# Reading an antibody interface, one swap at a time

The target is the enhancer of rudimentary-like protein from Diptera. Its site spans two helical stretches and nearby loops, mixing hydrophobic and charged side chains.

Target sequence: MSHTILLVQPGACPQSRTFCDYESLNECMEGVCKSYEDHLKKLYPNKRTIKYEIGQLFDFIDTMRDICCLVYQKTTRTYAPFNKKWIKDKLYVMLRSAS

Starting antibody Fv: VH: EVQLVQSGAEVKKPGASVKVSCKASGYTFTDFNIHWVRQAPGQGLEWIGYIDPDDGDTTYARKFQGRVTMTADTSTSTVYMELSSLRSEDTAVYYCARPDVKGIPYFVYWGQGTLVTVSS VL: DVQVTQSPSSLSASVGDRVTITCRSSQSLSLSEKYHGLSWYLHKPGKAPQLLIYEASTRASGVPDRFSGSGSGTDFTLTISSLQPEDFATYYCQQYSTSYLTFGQGTKVEIK

Modelled complex:
């Protein structure tokens, strides 16, 4: 289990920067999906269920000015940074496994 | 086991409409989108679109926008594809298909195909 | 729309030959750093298409080891390392990098 900090800048304004922390990388990836699902609930409040294609999730992530995460490395006792493309790799594997 | 069973062959005249059915079994019907793909004689595979059977939301290939309508009946676990204003070039075998995993459209499960013939 | 174009349109080969089919897209099919939205199908007359490869290089369940996929970005390859009599078919690439899916025009493989 690796403590993970998600860093997001949704728009161009630096004041829009925010972060969330998670007990594990898997929980962080679930949190990214939850963020998109919450976005969809706001757009379509009358839908019974939320369902989406991987391309729609990734398009949503690409609307953000910046997104990355810091993952705790037990061996060095430091946090390693990972970019958007790495996050997308983990999301792809997680969603592929969810079926 | 996952199965997609399609309705039988159709013969139609130009200008008519055709409605092809695809009955799904072996899984939770509303969990996966159903896609439609066709192949005209001597031609390659062509994607038509998909439907989300849970809420009826659809996405259609631009070529078919305005001529195709997809619907779903959750009580019978059946999706329908209706193509209107038929032309001779719409003669094809029409397939329904389901992806292996939710939301990632590469297709493991296919219906047996439905031949639609449009002739005068 | 993302266009994918296969080469060659057809080929003839003998049993045991190595066969290579290419698929080129009009834009990158990268979904992420590692994964590409490209699949390969085998299609025989009178049968439904059969998935061979997804994610550009991952072999689908039950597909023989002689089938392999490679490539990235815009250029992709399906390889049959030793052609068998049952491999006579038309092969299609399909992109799923966007919500609007497209298939290549197909490559017909004929056994001499």
């Amino acid at each position: 289990m690796s403590h993970t900090i998600l860093l997001v800048q949704p728009g161009a304004c630096p004041q829009s920067r925010t972060f969330c922390d998670y007990e594990s990388l898997n929980e962080c990836m679930e949190g990214v999906c939850k963020s998109y699902e919450d976005h969809l609930k706001k757009l379509y409040p009358n839908k019974r269920t939320i369902k989406y294609e991987i391309g729609q999730l990734f398009d949503f992530i690409d609307t953000m000015r910046d997104i990355c995460c810091l993952v705790y490395q037990k061996t060095t006792r430091t946090y390693a940074p990972f970019n958007k493309k790495w996050i997308k790799d983990k999301l792809y594997v997680m969603l592929r496994s969810a079926s | 086991e996952v199965q997609l069973v399609q309705s039988g062959a159709e013969v139609k005249k130009p200008g008519a409409s055709v409605k092809v059915s695809c009955k799904a079994s072996g899984y939770t019907f509303t969990d996966f989108n159903i896609h439609w793909v066709r192949q005209a004689p001597g031609q390659g595979l062509e994607w038509i679109g998909y439907i989300d059977p849970d809420d009826g939301d659809t996405t259609y290939a631009r070529k078919f926008q305005g001529r195709v309508t997809m619907t779903a009946d959750t009580s019978t676990s059946t999706v329908y594809m209706e193509l209107s204003s038929l032309r001779s070039e719409d003669t094809a075998v029409y397939y329904c298909a389901r992806p292996d995993v939710k939301g990632i459209p590469y297709f493991v499960y296919w219906g047996q195909g439905t031949l639609v013939t449009v002739s005068s | 729309d993302v266009q994918v174009t296969q080469s060659p349109s057809s080929l003839s080969a003998s049993v045991g030959d190595r066969v290579t089919i290419t698929c080129r897209s009009s834009q990158s099919l990268s979904l992420s750093e590692k994964y590409h939205g490209l699949s390969w199908y085998l299609h025989k007359p009178g049968k439904a298409p059969q998935l061979l490869i997804y994610e550009a290089s991952t072999r689908a369940s039950g597909v023989p080891d002689r089938f392999s996929g490679s490539g990235s970005g815009t250029d992709f390859t399906l390889t049959i390392s030793s052609l068998q009599p049952e491999d006579f078919a038309t092969y299609y690439c399909q992109q799923y990098s966007t919500s609007y899916l497209t298939f290549g025009q197909g490559t017909k493989v004929e056994i001499k």

Numbering runs sequentially along each chain. Binder residues are marked heavy or light, and all others belong to the target. Every structure and outcome here is computed, and none has been checked by experiment. Each step is compared with the parent, the best design so far.

## 1. Heavy D54K and P105R

Problem: In CDR-H2, heavy Asp54 forms a salt bridge with Arg48 and a hydrogen bond with Thr49. In CDR-H3, heavy Pro105 grazes Glu53. What happens when both turn positive?

Solution: The variant greatly underperforms in silico and has no reliable pose. Lysine may repel Arg48, and losing proline may loosen CDR-H3, but the effects cannot be separated.

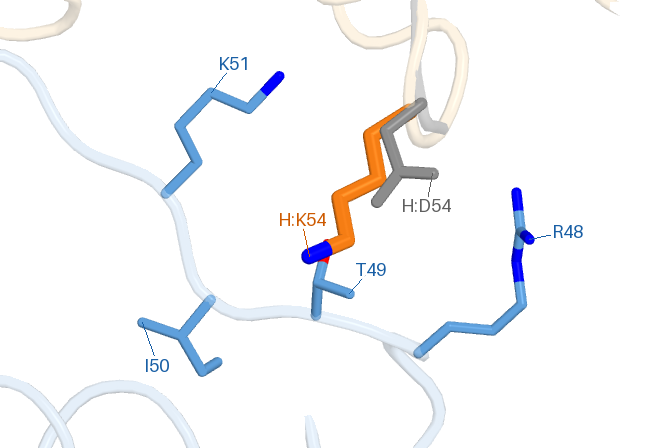
Heavy D54K overlaid on the parent's pose near Arg48 and Thr49, with the old side chain gray, the new one orange and target residues blue. Each close-up shows one of several predicted models, with close polar atoms joined by dashes; the description keeps to bonds found in a majority of the models.

## 2. Heavy I104E and light Y35H

Problem: Heavy Ile104 in CDR-H3 rests against Ile54, Tyr92 and Arg96, while light Tyr35 in CDR-L1 covers Asp89, Tyr92 and Val93. How do more polar replacements fare?

Solution: This is expected to be a much weaker binder, and its placement is uncertain. Both swaps probably remove hydrophobic cover around Tyr92.

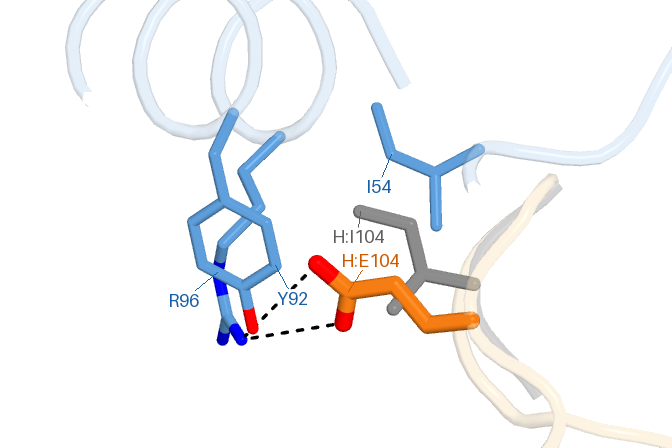
Heavy I104E beside Ile54, Tyr92 and Arg96.

## 3. Light K34R

Problem: Light Lys34 in CDR-L1 touches Asp89 and bonds to it through the backbone. Does arginine make a difference?

Solution: Predicted binding is about the same, so the parent stays. Both contacts persist, plausibly because a backbone bond tolerates either side chain. Elsewhere, light Tyr96 loses its hydrogen bond to Tyr92.

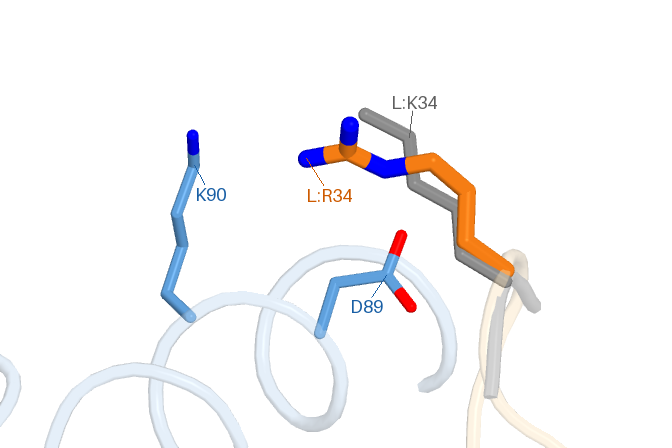
Light K34R beside Asp89 and Lys90.

## 4. Light E33Q

Problem: Light Glu33 in CDR-L1 lies against Lys85, and its backbone bonds to Asp89. What does removing its charge do?

Solution: The variant outperforms in silico and becomes the parent. Glutamine keeps both contacts and adds a hydrogen bond between its backbone and that of Lys85. A neutral amide may also ease repulsion from Asp89.

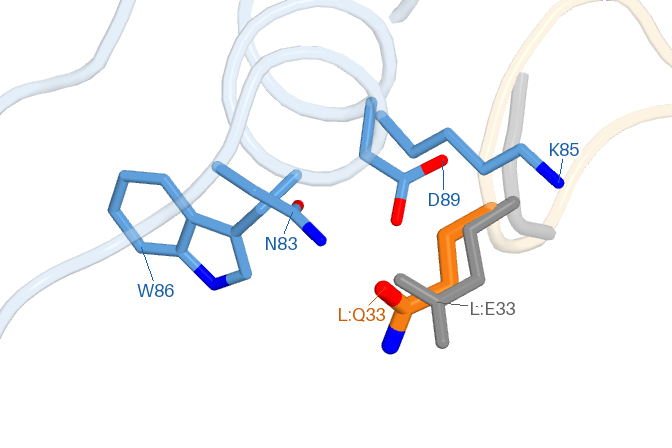
Light E33Q beside Lys85 and Asp89.

## 5. Heavy K102I and light S97R

Problem: The backbone of heavy Lys102 in CDR-H3 bonds to target Ser99. Light Ser97 in CDR-L3 has no consistent partner. What follows when one loses a charge and the other gains one?

Solution: The result is expected to be a much stronger binder, and both swaps carry forward. Light Arg97 forms a salt bridge with Asp59, while heavy Ile102 keeps the backbone bond. Heavy Asp31 gains contact with Lys51, heavy Pro105 with Glu53 and light Leu31 with Ile54, though heavy Asn33 releases Glu53. The new charge pair is a plausible cause, but neither swap is tested alone.

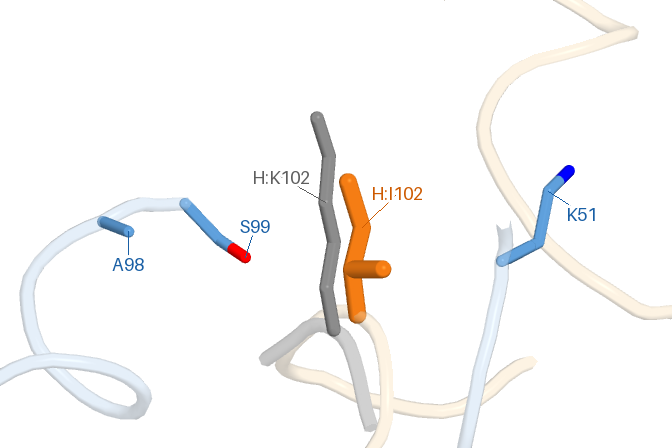
Heavy K102I beside target Lys51, Ala98 and Ser99.

## 6. Light Y35F

Problem: Light Tyr35 lies across Asp89, Tyr92 and Val93. Does its hydroxyl matter?

Solution: The variant roughly ties in silico, and the parent stays. Phenylalanine touches the same residues, suggesting that the ring does the work.

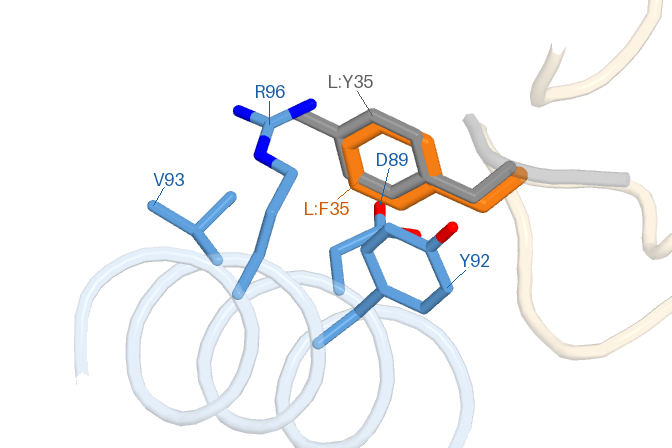
Light Y35F beside Asp89, Tyr92 and Val93.

## 7. Heavy Y50R and light S32I

Problem: Heavy Tyr50 in CDR-H2 leans on Glu53. Light Ser32 in CDR-L1 sits against Lys88 and hydrogen bonds to Asp89. How do arginine and isoleucine compare?

Solution: A far weaker binder is expected, with no dependable pose. Isoleucine lacks serine's hydroxyl and may crowd the helix, although the arginine could also be responsible.

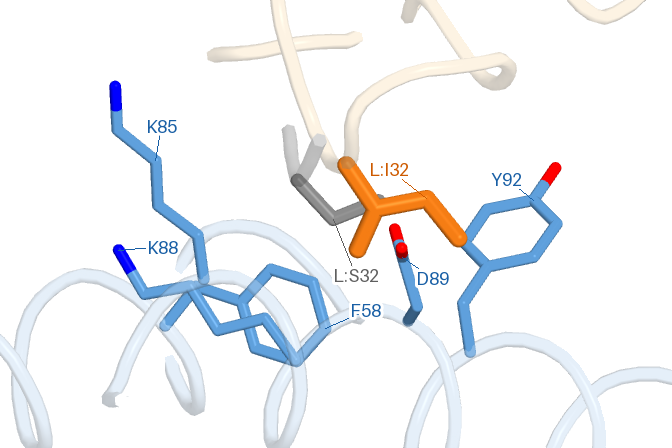
Light S32I overlaid on the parent's pose near Lys88 and Asp89.

## 8. Heavy F32Q and D57Q

Problem: Heavy Phe32 in CDR-H1 brushes Lys51, and heavy Asp57 in CDR-H2 forms a salt bridge with Lys47. What if both become glutamine?

Solution: The pair underperforms in silico. Heavy Gln32 still brushes Lys51, and heavy Gln57 touches Lys47 without pairing charges, a likely cost. Heavy Asp31 and heavy Ile102 also lose their backbone bonds to the target.

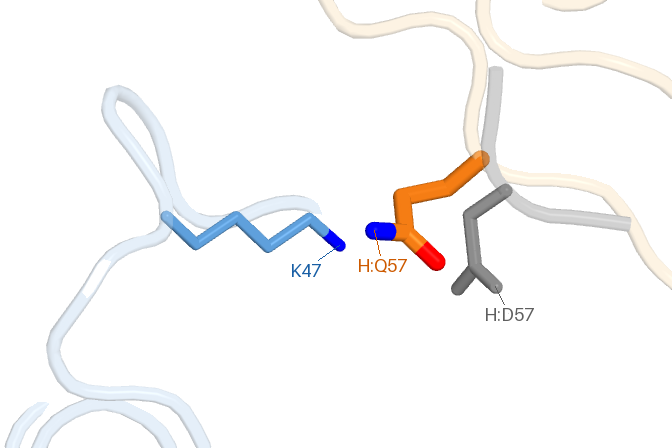
Heavy D57Q beside Lys47.

## 9. Light S32D and Y35A

Problem: Light Ser32 bonds to Asp89, and light Tyr35 covers Asp89, Tyr92 and Val93. What do an acid and a methyl group offer here?

Solution: In silico, the variant underperforms by a wide margin and cannot be placed reliably. Aspartate may repel Asp89, while alanine probably leaves the ring's space empty.

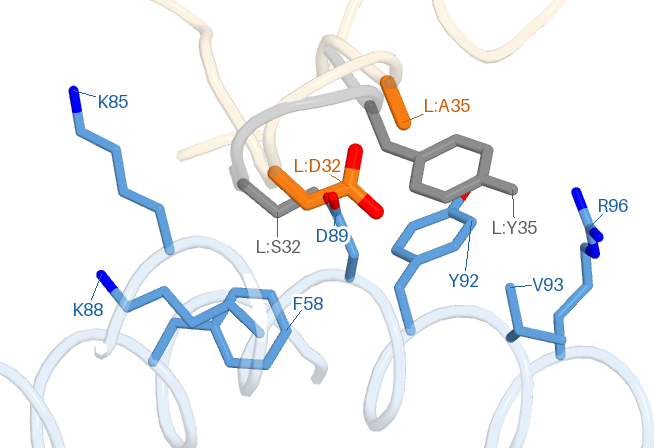
Light S32D and Y35A overlaid on the parent's pose near Lys88, Asp89, Tyr92 and Val93.

## 10. Heavy I104R

Problem: Heavy Ile104 nestles among Ile54, Tyr92 and Arg96. How does a longer, charged side chain do?

Solution: This swap alone is expected to make a much weaker binder. Arginine keeps those neighbours and adds hydrogen bonds to Tyr92, but brings its charge close to Arg96, and other heavy-chain contacts fall away. Repulsion and the cost of burying a charge likely outweigh the new bonds.

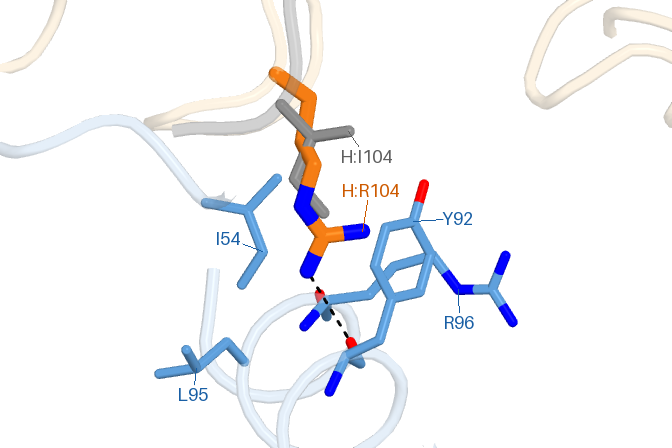
Heavy I104R beside Ile54, Tyr92 and Arg96.

## 11. Heavy I102M and light Y35R

Problem: The backbone of heavy Ile102 bonds to target Ser99, and light Tyr35 meets Asp89, Tyr92 and Val93. What do methionine and arginine bring?

Solution: Together they underperform sharply in silico. Light Arg35 forms a salt bridge with Asp89 but leaves Val93, and heavy Met102 trades its backbone bond for contact with Lys51. The added charge pair apparently cannot repay these losses.

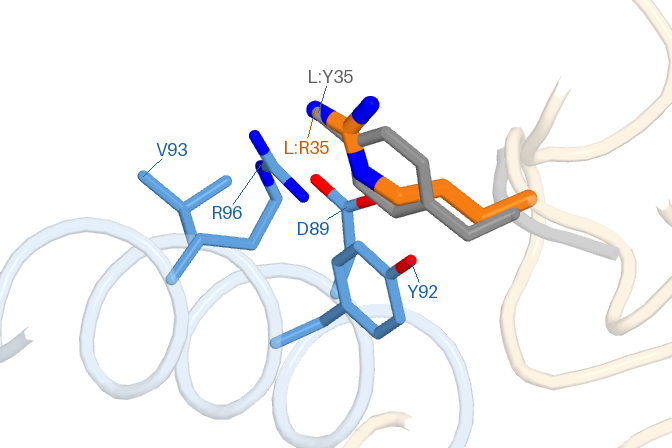
Light Y35R beside Asp89, Tyr92 and Val93.

## 12. Light S30E and Y35F

Problem: Light Ser30 in CDR-L1 makes no lasting contact, while light Tyr35 spans Asp89, Tyr92 and Val93. What comes of adding an acid and removing the ring's hydroxyl?

Solution: This is expected to be a stronger binder, and both swaps enter the parent. Light Glu30 forms a salt bridge with Lys85, and light Phe35 preserves the ring contacts. Since Y35F alone changes little in step 6, the glutamate probably supplies the gain.

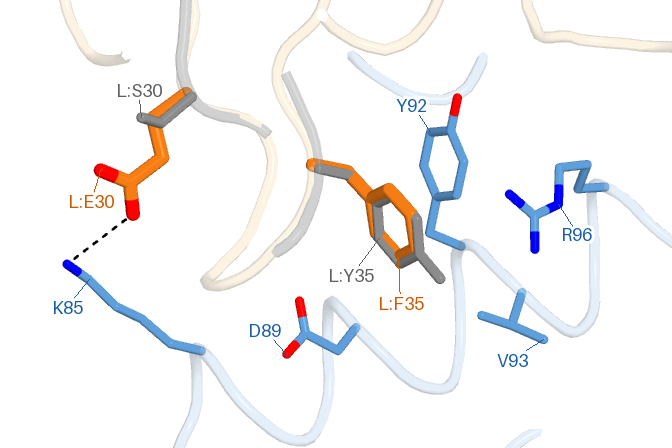
Light S30E and Y35F beside Lys85, Asp89, Tyr92 and Val93.

## 13. Heavy D52N and light F35H

Problem: Heavy Asp52 in CDR-H2 pairs its charge with Lys51, and light Phe35 covers Asp89, Tyr92 and Val93. How do similar shapes with different chemistry behave?

Solution: The variant underperforms greatly in silico. Asparagine replaces the salt bridge with a hydrogen bond, and histidine retains only Tyr92. Either loss could explain the drop.

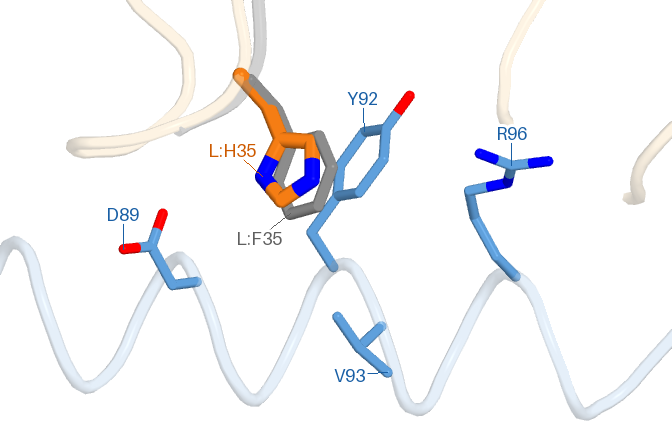
Light F35H beside Asp89, Tyr92 and Val93.

## 14. Heavy D31M

Problem: Heavy Asp31 in CDR-H1 bonds to Lys51 through its backbone. What does a hydrophobic side chain change?

Solution: The two designs are about level in silico, so the parent remains. The bond survives, presumably because it needs no acid, and heavy Phe32 gains contact with target Ser99.

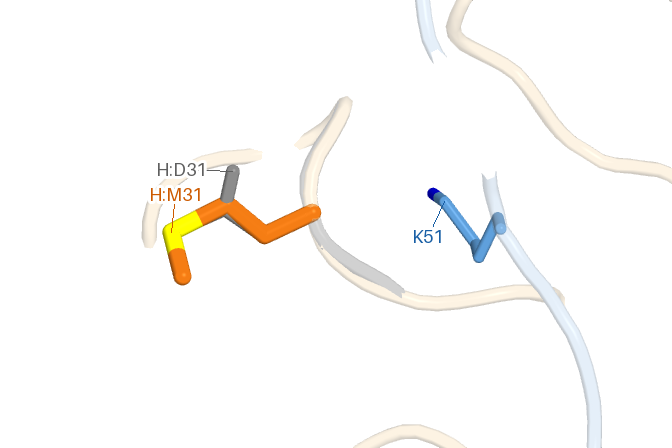
Heavy D31M beside Lys51.

## 15. Light Q33M and E55W

Problem: Light Gln33 contacts Lys85 and Asp89. Light Glu55 in CDR-L2 hydrogen bonds to Tyr92 and forms a salt bridge with Arg96. What if both become hydrophobic?

Solution: A much weaker binder is expected, and no trustworthy pose emerges. Bulky tryptophan cannot balance the charge of Arg96, a likely penalty, though methionine may contribute.

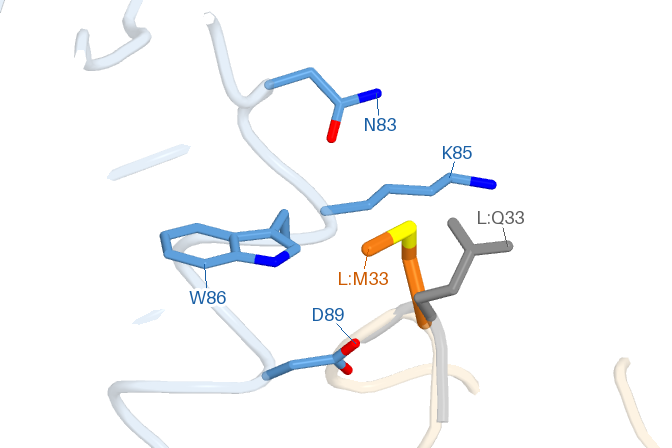
Light Q33M overlaid on the parent's pose near Lys85 and Asp89.

## 16. Light F35I

Problem: Light Phe35 rests on Asp89, Tyr92 and Val93. How does a branched hydrophobic side chain compare with a ring?

Solution: It underperforms severely in silico. Isoleucine reaches only Tyr92, and light Ser99 loses its bond to Glu53. This position seems to need a broad, flat surface as well as hydrophobicity.

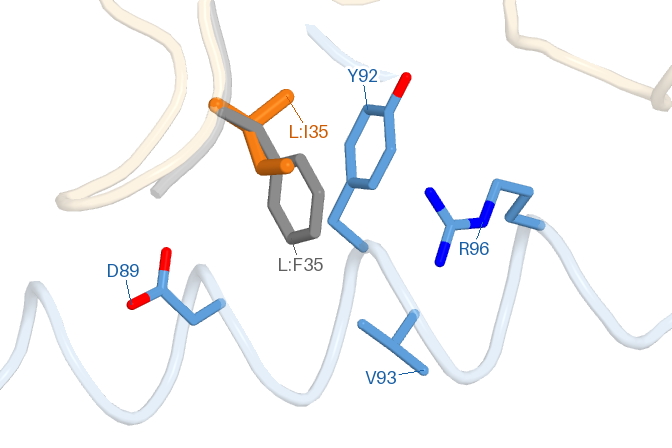
Light F35I beside Asp89, Tyr92 and Val93.

## 17. Heavy V101T and light E30Y

Problem: Heavy Val101 in CDR-H3 presses against target Arg96 and Ser99, while light Glu30 pairs with Lys85. What happens with a hydroxyl-bearing residue at each position?

Solution: The variant is expected to be a far weaker binder. Threonine only skims the target, and tyrosine hydrogen bonds to Lys85 and Asp89 but forfeits the salt bridge. Neighbouring CDR-L1 contacts also disappear, so lost packing and lost charge may both matter.

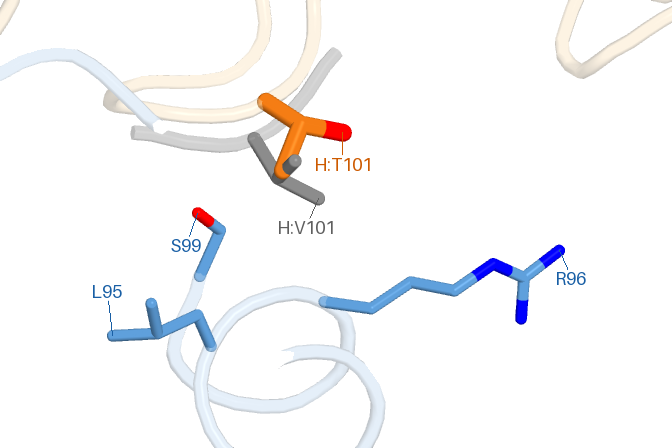
Heavy V101T beside target Leu95, Arg96 and Ser99.

## What this target wants

The best design comes from step 12 and carries heavy K102I with light S30E, E33Q, Y35F and S97R. It has a confidently modelled interface and is expected to be a much stronger binder than the start.

Final sequence: VH: EVQLVQSGAEVKKPGASVKVSCKASGYTFTDFNIHWVRQAPGQGLEWIGYIDPDDGDTTYARKFQGRVTMTADTSTSTVYMELSSLRSEDTAVYYCARPDVIGIPYFVYWGQGTLVTVSS VL: DVQVTQSPSSLSASVGDRVTITCRSSQSLELSQKFHGLSWYLHKPGKAPQLLIYEASTRASGVPDRFSGSGSGTDFTLTISSLQPEDFATYYCQQYRTSYLTFGQGTKVEIK

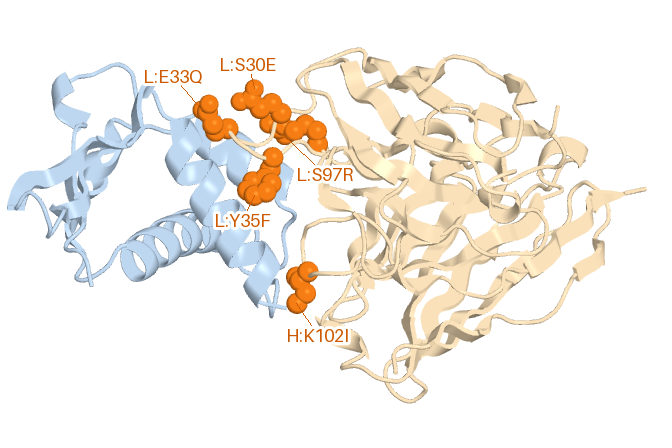
The final complex, with the target pale blue, the binder pale orange and side chains that differ from the start as orange spheres.

At the centre, the predictions favor hydrophobic cover around Tyr92: isoleucine at heavy 104, and phenylalanine or tyrosine at light 35. Around it they favor complementary charges, with light Glu30 facing Lys85 and light Arg97 facing Asp59, plus neutral light Gln33 near Asp89.

Paired swaps suggest, less firmly, keeping the CDR-H2 aspartates along the loop from Lys47 to Lys51, light Glu55 and heavy Val101 against Arg96, and small, polar light Ser32 beside Asp89. Light 34 and heavy 31 bond through their backbones and tolerate the swaps tried.

The predictions argue against putting charge in the hydrophobic centre, facing like charges, or giving up close packing for extra polar bonds.